Biochemist: This site mixes exposed hydrocarbon with charged arginines, so a partner has to cover greasy surface without stranding charges. The target is a DUF6457 domain-containing protein from Actinomycetota.

Target sequence: MSDARDALAQTSGVPAERLELDDEAVRELLELARVAAHDSGERTNAPLLCYLVGRAQDGASLDELADAVRRSTS

Starting minibinder: PSEEELEKIVDLIMEEILELAEEVAKKTGKEEEVPAIAGILMLLAQYKIGQENKELGEVFLERTMEIMEKMSDEEFERIFEVGEELLQ

A model of the two together, with the target as the first chain:
Amino acid sequence: MSDARDALAQTSGVPAERLELDDEAVRELLELARVAAHDSGERTNAPLLCYLVGRAQDGASLDELADAVRRSTS
Amino acid sequence: PSEEELEKIVDLIMEEILELAEEVAKKTGKEEEVPAIAGILMLLAQYKIGQENKELGEVFLERTMEIMEKMSDEEFERIFEVGEELLQ
């Protein structure tokens, strides 16, 4: 997965060290996206969740957002 | 930037995502999974772009939603299955 993270940094124009997405963060993001799509029955909620979590970064960490989503869906 | 300029930037990002998906597929021995890997990269890019640029993130979101709506249920689920395999 580190190769994919490095490749994404090049694609987005963000330096690799600024990406700050280790394998665990990627796993959490993908798990949240999968849950969002399945709970709603609407697959477009997967990219929507990814966008909204990115927008919320200043107010909460990815871990905190993941925990909040898990509480609302479980 | 205008919405038209943002759409051109999104086109470039999507082209780069596809090229990177092909490269990752070759490096990981998952050559049959390029569409799933591209989906993974789109979700990661959506997160990072939304984090950094609201307007670009909204245009990128519209494109990603269009792409994922066209997938079969099997193709969509493969994104997450391949992601789990790559992150072991």

Structural biologist: Every structure and verdict here comes from computation, not experiment. Mutations belong to the binder, and the residues they touch to the target. Each round is compared with the incumbent, the best design so far.

Biochemist: First come E69A, S72L and D73E. E69 touches target T44 near E42, while S72 and D73 bond to R43.

Structural biologist: They rank far worse. No reliable pose emerges, so disruption around target R43 is only a guess.

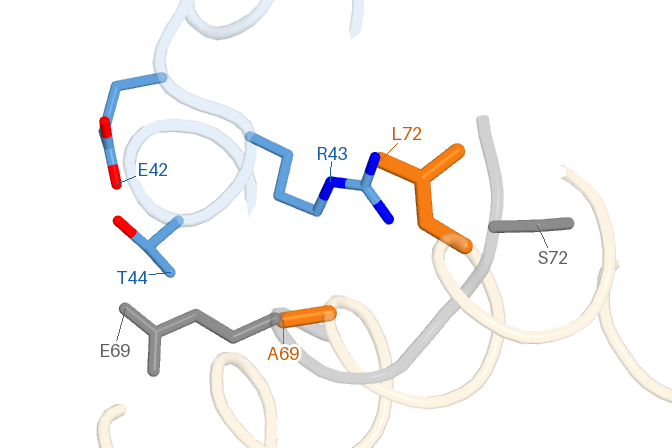
S72L and E69A overlaid on the earlier pose by target E42, R43 and T44 (old side chains gray, new orange, target blue). Here and below, any dashes link polar atoms that lie close in one sampled model; the text follows the consensus of the predictions, so the two can differ.

Biochemist: What about L20R, M65L and F80N? L20 meets target A7 and T11, M65 meets T44 and L48, and F80 covers L30, A33 and R34.

Structural biologist: Binding is predicted to be severely impaired, with no dependable placement. Making two hydrophobic contacts polar may be responsible.

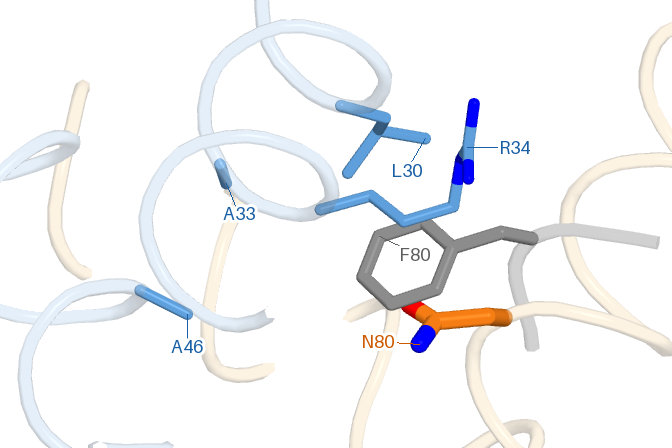
F80N beside target L30, A33 and R34.

Biochemist: And L20E, M65L and F80S, at those same contacts?

Structural biologist: Far inferior by the score. The pose shifts, binder E20 finds no steady partner, L65 keeps only T44, and S80 only R34. Lost salt bridges to R34 probably add to the cost.

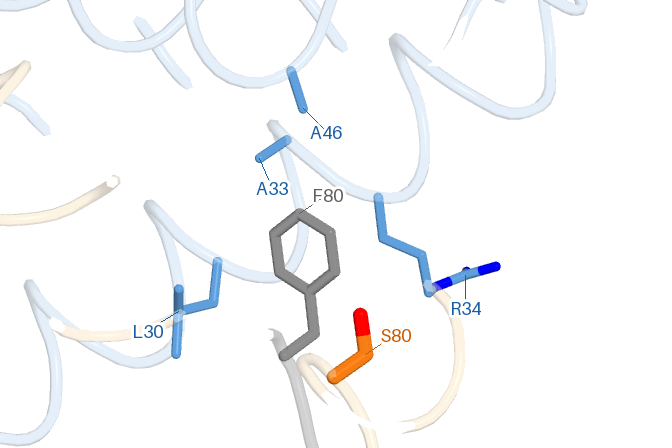
F80S beside target L30, A33 and R34.

Biochemist: Next, L43I, E81Q and G83Q. L43, on helix 2, contacts target L30, A46, P47 and C50; the others graze R34 and L30.

Structural biologist: These are expected to reduce affinity greatly. Q81 is free, Q83 meets L30, and I43 lies against L29, L30 and A33, perhaps leaving the patch around P47 poorly filled.

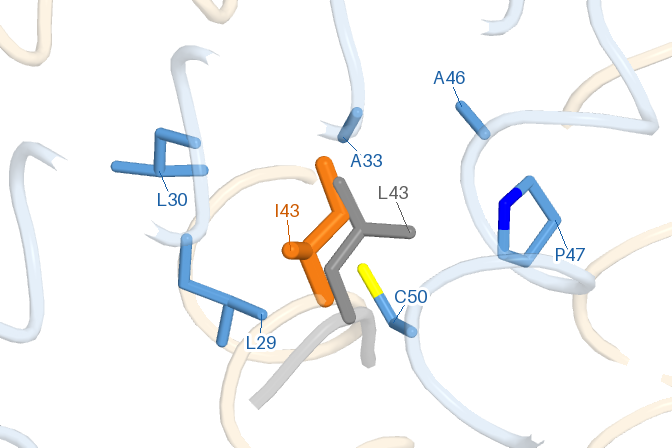
L43I among target L30, A33, P47 and C50.

Biochemist: L43F, L44I and Q51M? Near L43's patch, L44 touches target V26, and Q51 touches G54 and Q57.

Structural biologist: The ranking hardly moves, so the incumbent stays. F43 keeps leucine's partners and adds A33, I44 adds L21, and M51 matches glutamine. There seems to be room for a ring.

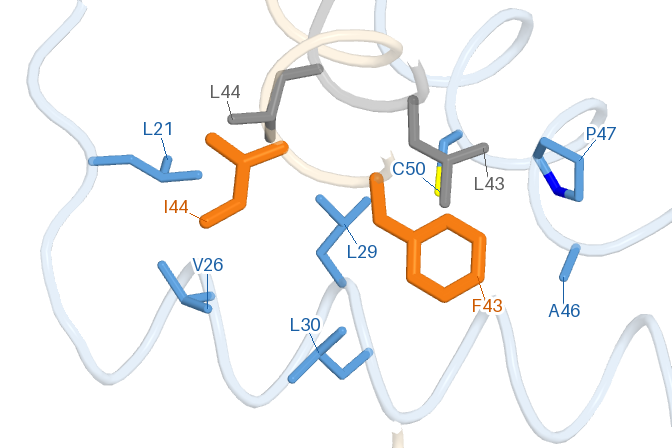
L43F and L44I near target L21, V26 and C50.

Biochemist: Then L43Y, Y47S and F80Q? L43 and F80 share target L30; Y47 spans L21, L29, C50, V53 and G54 and hydrogen-bonds to Q57.

Structural biologist: That is computed to be strongly unfavorable. Y43 loses P47, S47 retains only L29, and Q80 only R34, suggesting too much hydrophobic surface is uncovered.

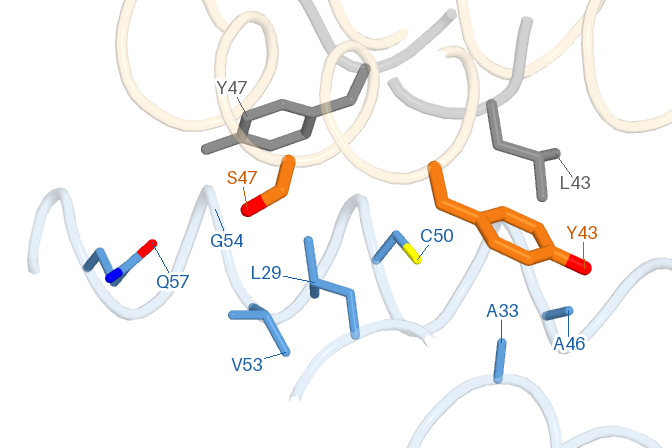
L43Y and Y47S near target L29, C50 and Q57.

Biochemist: How about K27E, A45M and M65Q? Only M65 has steady partners, target T44 and L48.

Structural biologist: They are predicted to improve binding, and all carry forward. E27 stays free, M45 reaches L8 and L19, and Q65 hydrogen-bonds to T44's backbone. Either the new packing or that bond could explain it.

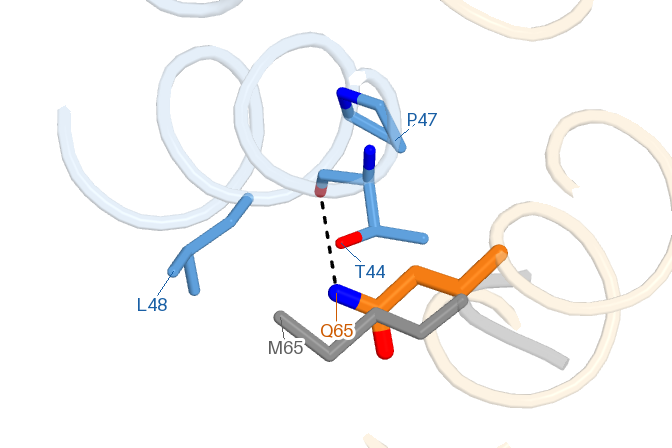
M65Q beside target T44, P47 and L48.

Biochemist: Now I9P, Q46R and E58D. I9 brushes target T11, Q46 meets C50 and Y51, and E58 meets Y51.

Structural biologist: The variant ranks much worse. R46 adds P47 and D58 hydrogen-bonds to Y51, so their contacts don't explain it. P9 still brushes T11, but proline may disturb helix 1.

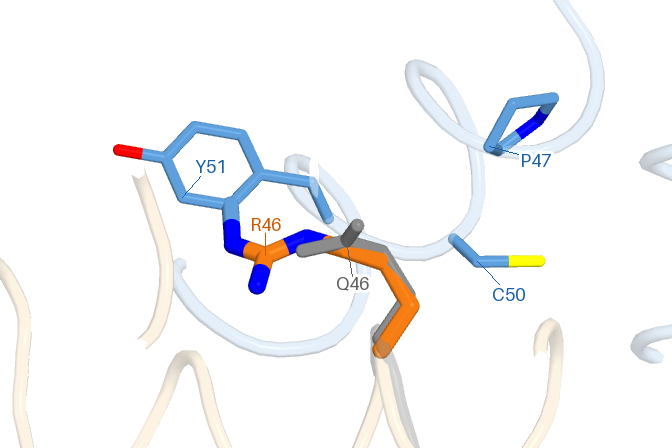
Q46R beside target P47, C50 and Y51.

Biochemist: L12M and E69A, which start against target T11 and T44 respectively?

Structural biologist: Predicted binding is essentially unchanged, and neither is kept. M12 holds T11 while A69 only skims R43 and T44, so that glutamate looks dispensable.

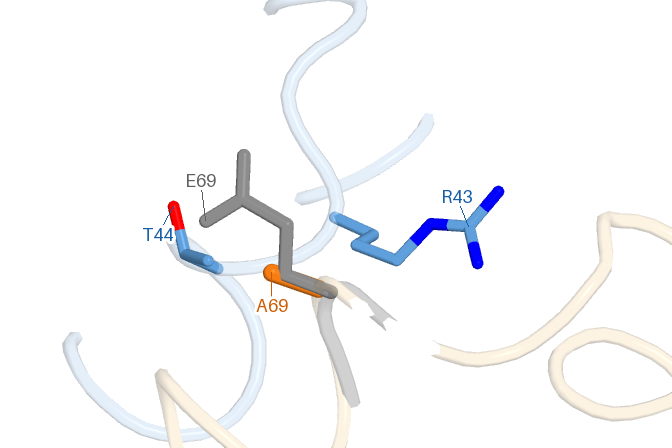
E69A beside target R43 and T44.

Biochemist: E16R, F80I and E81T? E16 lies on target A7 and L8 and hydrogen-bonds to T11; F80 covers L30, A33 and R34, which E81 grazes.

Structural biologist: They rank about level, leaving the incumbent in place. R16 loses T11, I80 keeps only A33, and T81 is free. New packing elsewhere, on target R5, L19 and L21, may compensate.

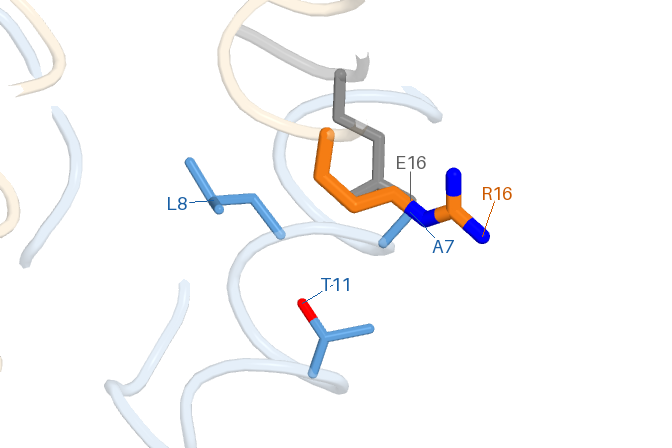
E16R beside target A7, L8 and T11.

Biochemist: What of L12S and E16T? Both original residues touch target T11.

Structural biologist: The pair is expected to reduce affinity. S12 scarcely reaches T11, and T16 sits on A4, A7 and L8 without the hydrogen bond. Shorter side chains probably leave T11 underused.

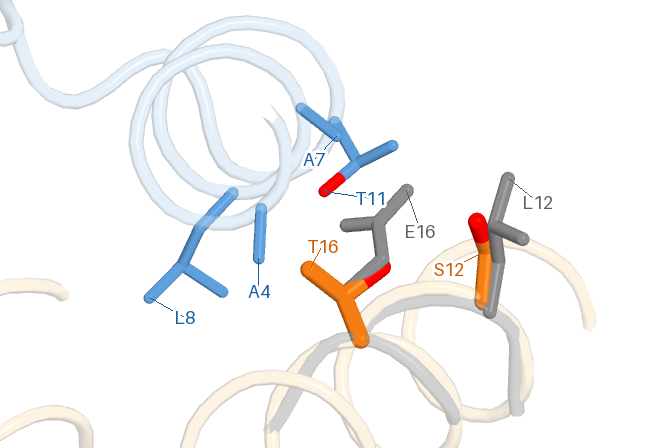
E16T and L12S near target A4, A7, L8 and T11.

Biochemist: Take L12K, F76L and L87P. L12 touches target T11; on helix 4, F76 meets A37, R43 and A46, and L87 meets D23, V26 and R27.

Structural biologist: The result is inferior by the score. K12 keeps T11, but L76 only grazes A37 and R43, and P87 disengages. Lost helix 4 packing is the likely cause.

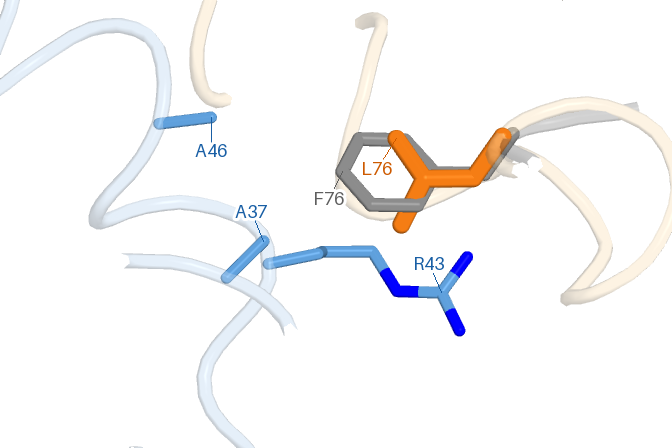
F76L beside target A37, R43 and A46.

Biochemist: E19I and M45V? E19 skims target A4, and M45 rests on L8 and L19.

Structural biologist: They are predicted to impair binding. I19 still skims A4, whereas V45 hardly reaches L8 and loses L19, suggesting methionine's length matters.

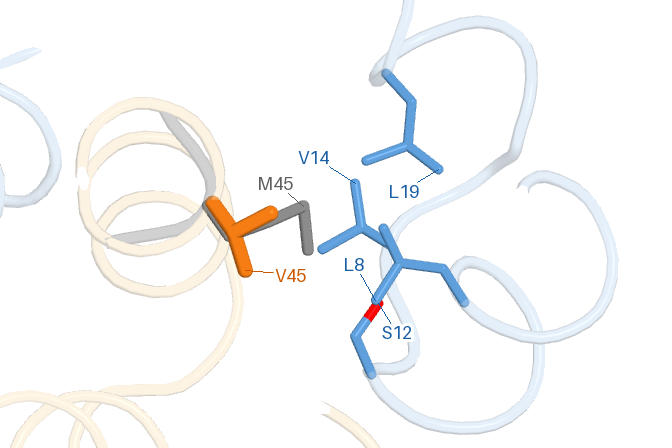
M45V near target L8 and L19.

Biochemist: And I13L with F80S? I13 contacts target L8, T11 and S12; F80 covers L30, A33 and R34.

Structural biologist: This ranks better and becomes the incumbent. L13 keeps T11 and S12, and S80 only R34. Those losses don't explain the gain, though helix 1 makes new contacts with target M1 and L8.

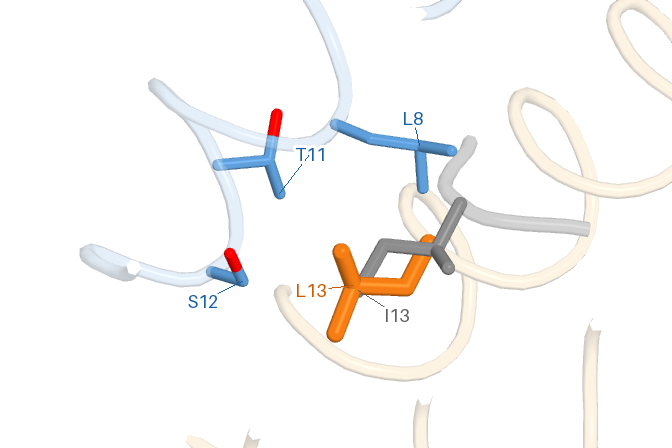
I13L beside target L8, T11 and S12.

Biochemist: Next are E23W, G57M and S72Q. E23 hydrogen-bonds to target M1's backbone; the others brush Y51 and R43.

Structural biologist: They are computed to be highly unfavorable. Added bulk might interfere, but there is no trustworthy pose to inspect.

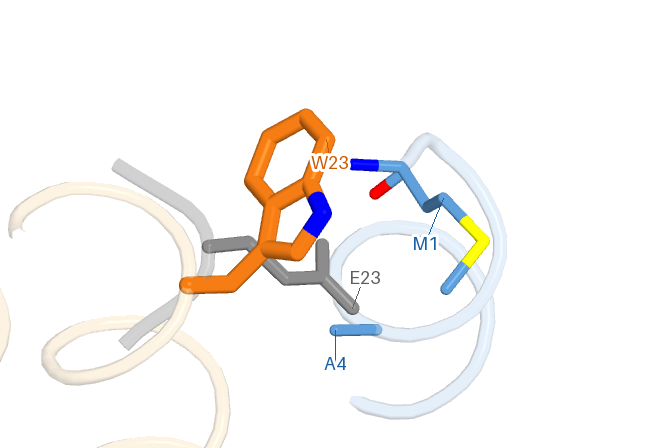
E23W overlaid on the earlier pose by target M1 and A4.

Biochemist: E16L, G50A and M68F? E16 hydrogen-bonds to target T11, G50's backbone bonds to R55, and M68 touches P47.

Structural biologist: Affinity is expected to fall sharply. L16 keeps A7 and L8 but loses T11, A50 adds packing around G54, and F68 gains a backbone bond to R43. The missing T11 bond or phenylalanine's bulk could be responsible.

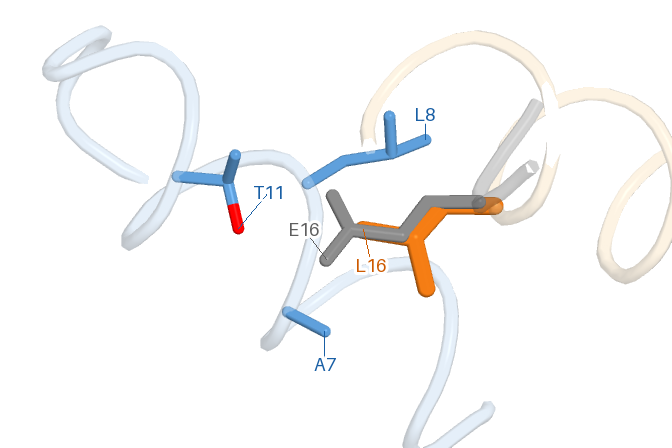
E16L beside target A7, L8 and T11.

Biochemist: What about K48L, G50A and S80F? K48 lies along target R18, L19 and L21, bonding to R18's backbone; G50 bonds to R55, and S80 touches R34.

Structural biologist: The combination is superior by the score and is kept. Binder L48 trades the hydrogen bond for contact with V14, A50 nestles against Y51, G54 and R55, and F80 regains L30 and A33. Broader hydrophobic coverage probably helps, though no mutation is isolated.

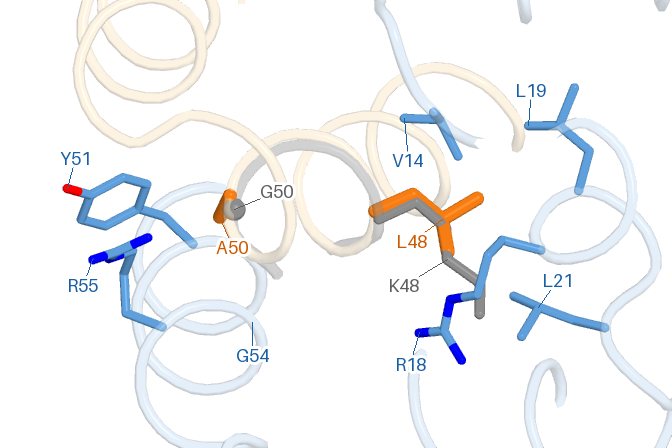
K48L and G50A near target V14, L19, Y51 and R55.

Biochemist: And F76R, E84Q and L87R, all on helix 4? F76 rests on target A37, R43 and A46, E84 forms a salt bridge with R34, and L87 lies against D23, V26 and R27.

Structural biologist: They rank far worse, so the incumbent stands. The variant cannot be placed with confidence. Two positive charges on hydrophobic contacts near target R43 and R27, together with the loss of an acidic partner for R34, plausibly suit this arginine-rich face poorly.

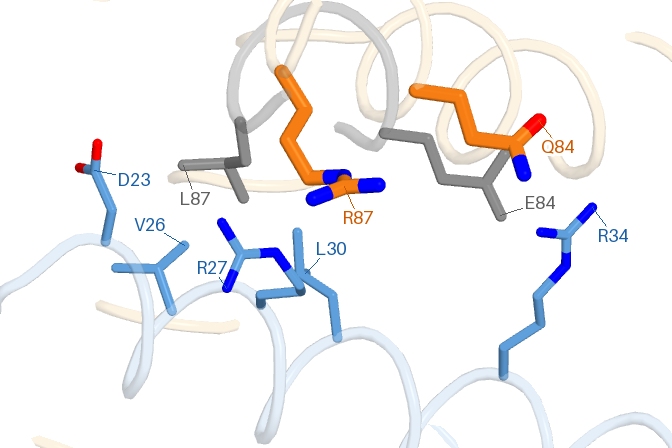
L87R and E84Q overlaid on the earlier pose by target D23, V26, R27 and R34.

Biochemist: Which design is best overall?

Structural biologist: The incumbent carrying I13L, K27E, A45M, K48L, G50A and M65Q, with F80 restored. It ranks far better than the start, with a confidently predicted interface.

Final sequence: PSEEELEKIVDLLMEEILELAEEVAKETGKEEEVPAIAGILMLLMQYLIAQENKELGEVFLERTQEIMEKMSDEEFERIFEVGEELLQ

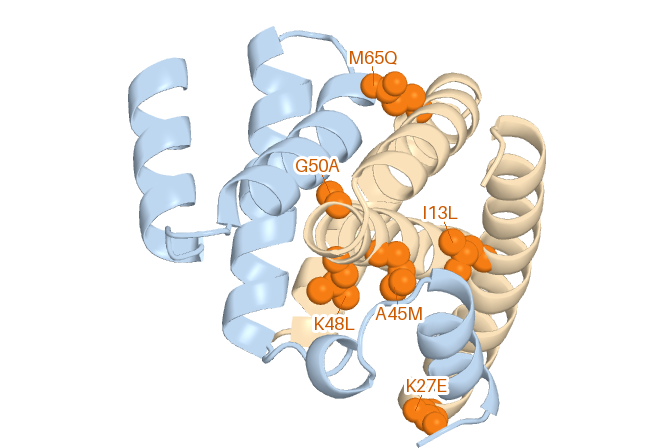
The final complex, with target pale blue, binder pale orange and changed side chains as orange spheres.

Biochemist: So what does this target want?

Structural biologist: The predictions favor a hydrophobic helix 2: L43 and Y47 around target C50, a long M45 reaching L8 and L19, leucine at 48 and a small alanine at 50. On helix 4 they favor F76 and L87. Position 80 is more forgiving, since both phenylalanine and serine appear in improved designs.

Around that core, they favor matched polar groups: binder E16 to target T11, Q65 to T44's backbone, D73 to R43, and E77 and E84 to R34. Although grouped mutations blur individual blame, they argue against helical prolines, shrinking positions 45, 47 or 76, and putting charge on the hydrophobic anchors.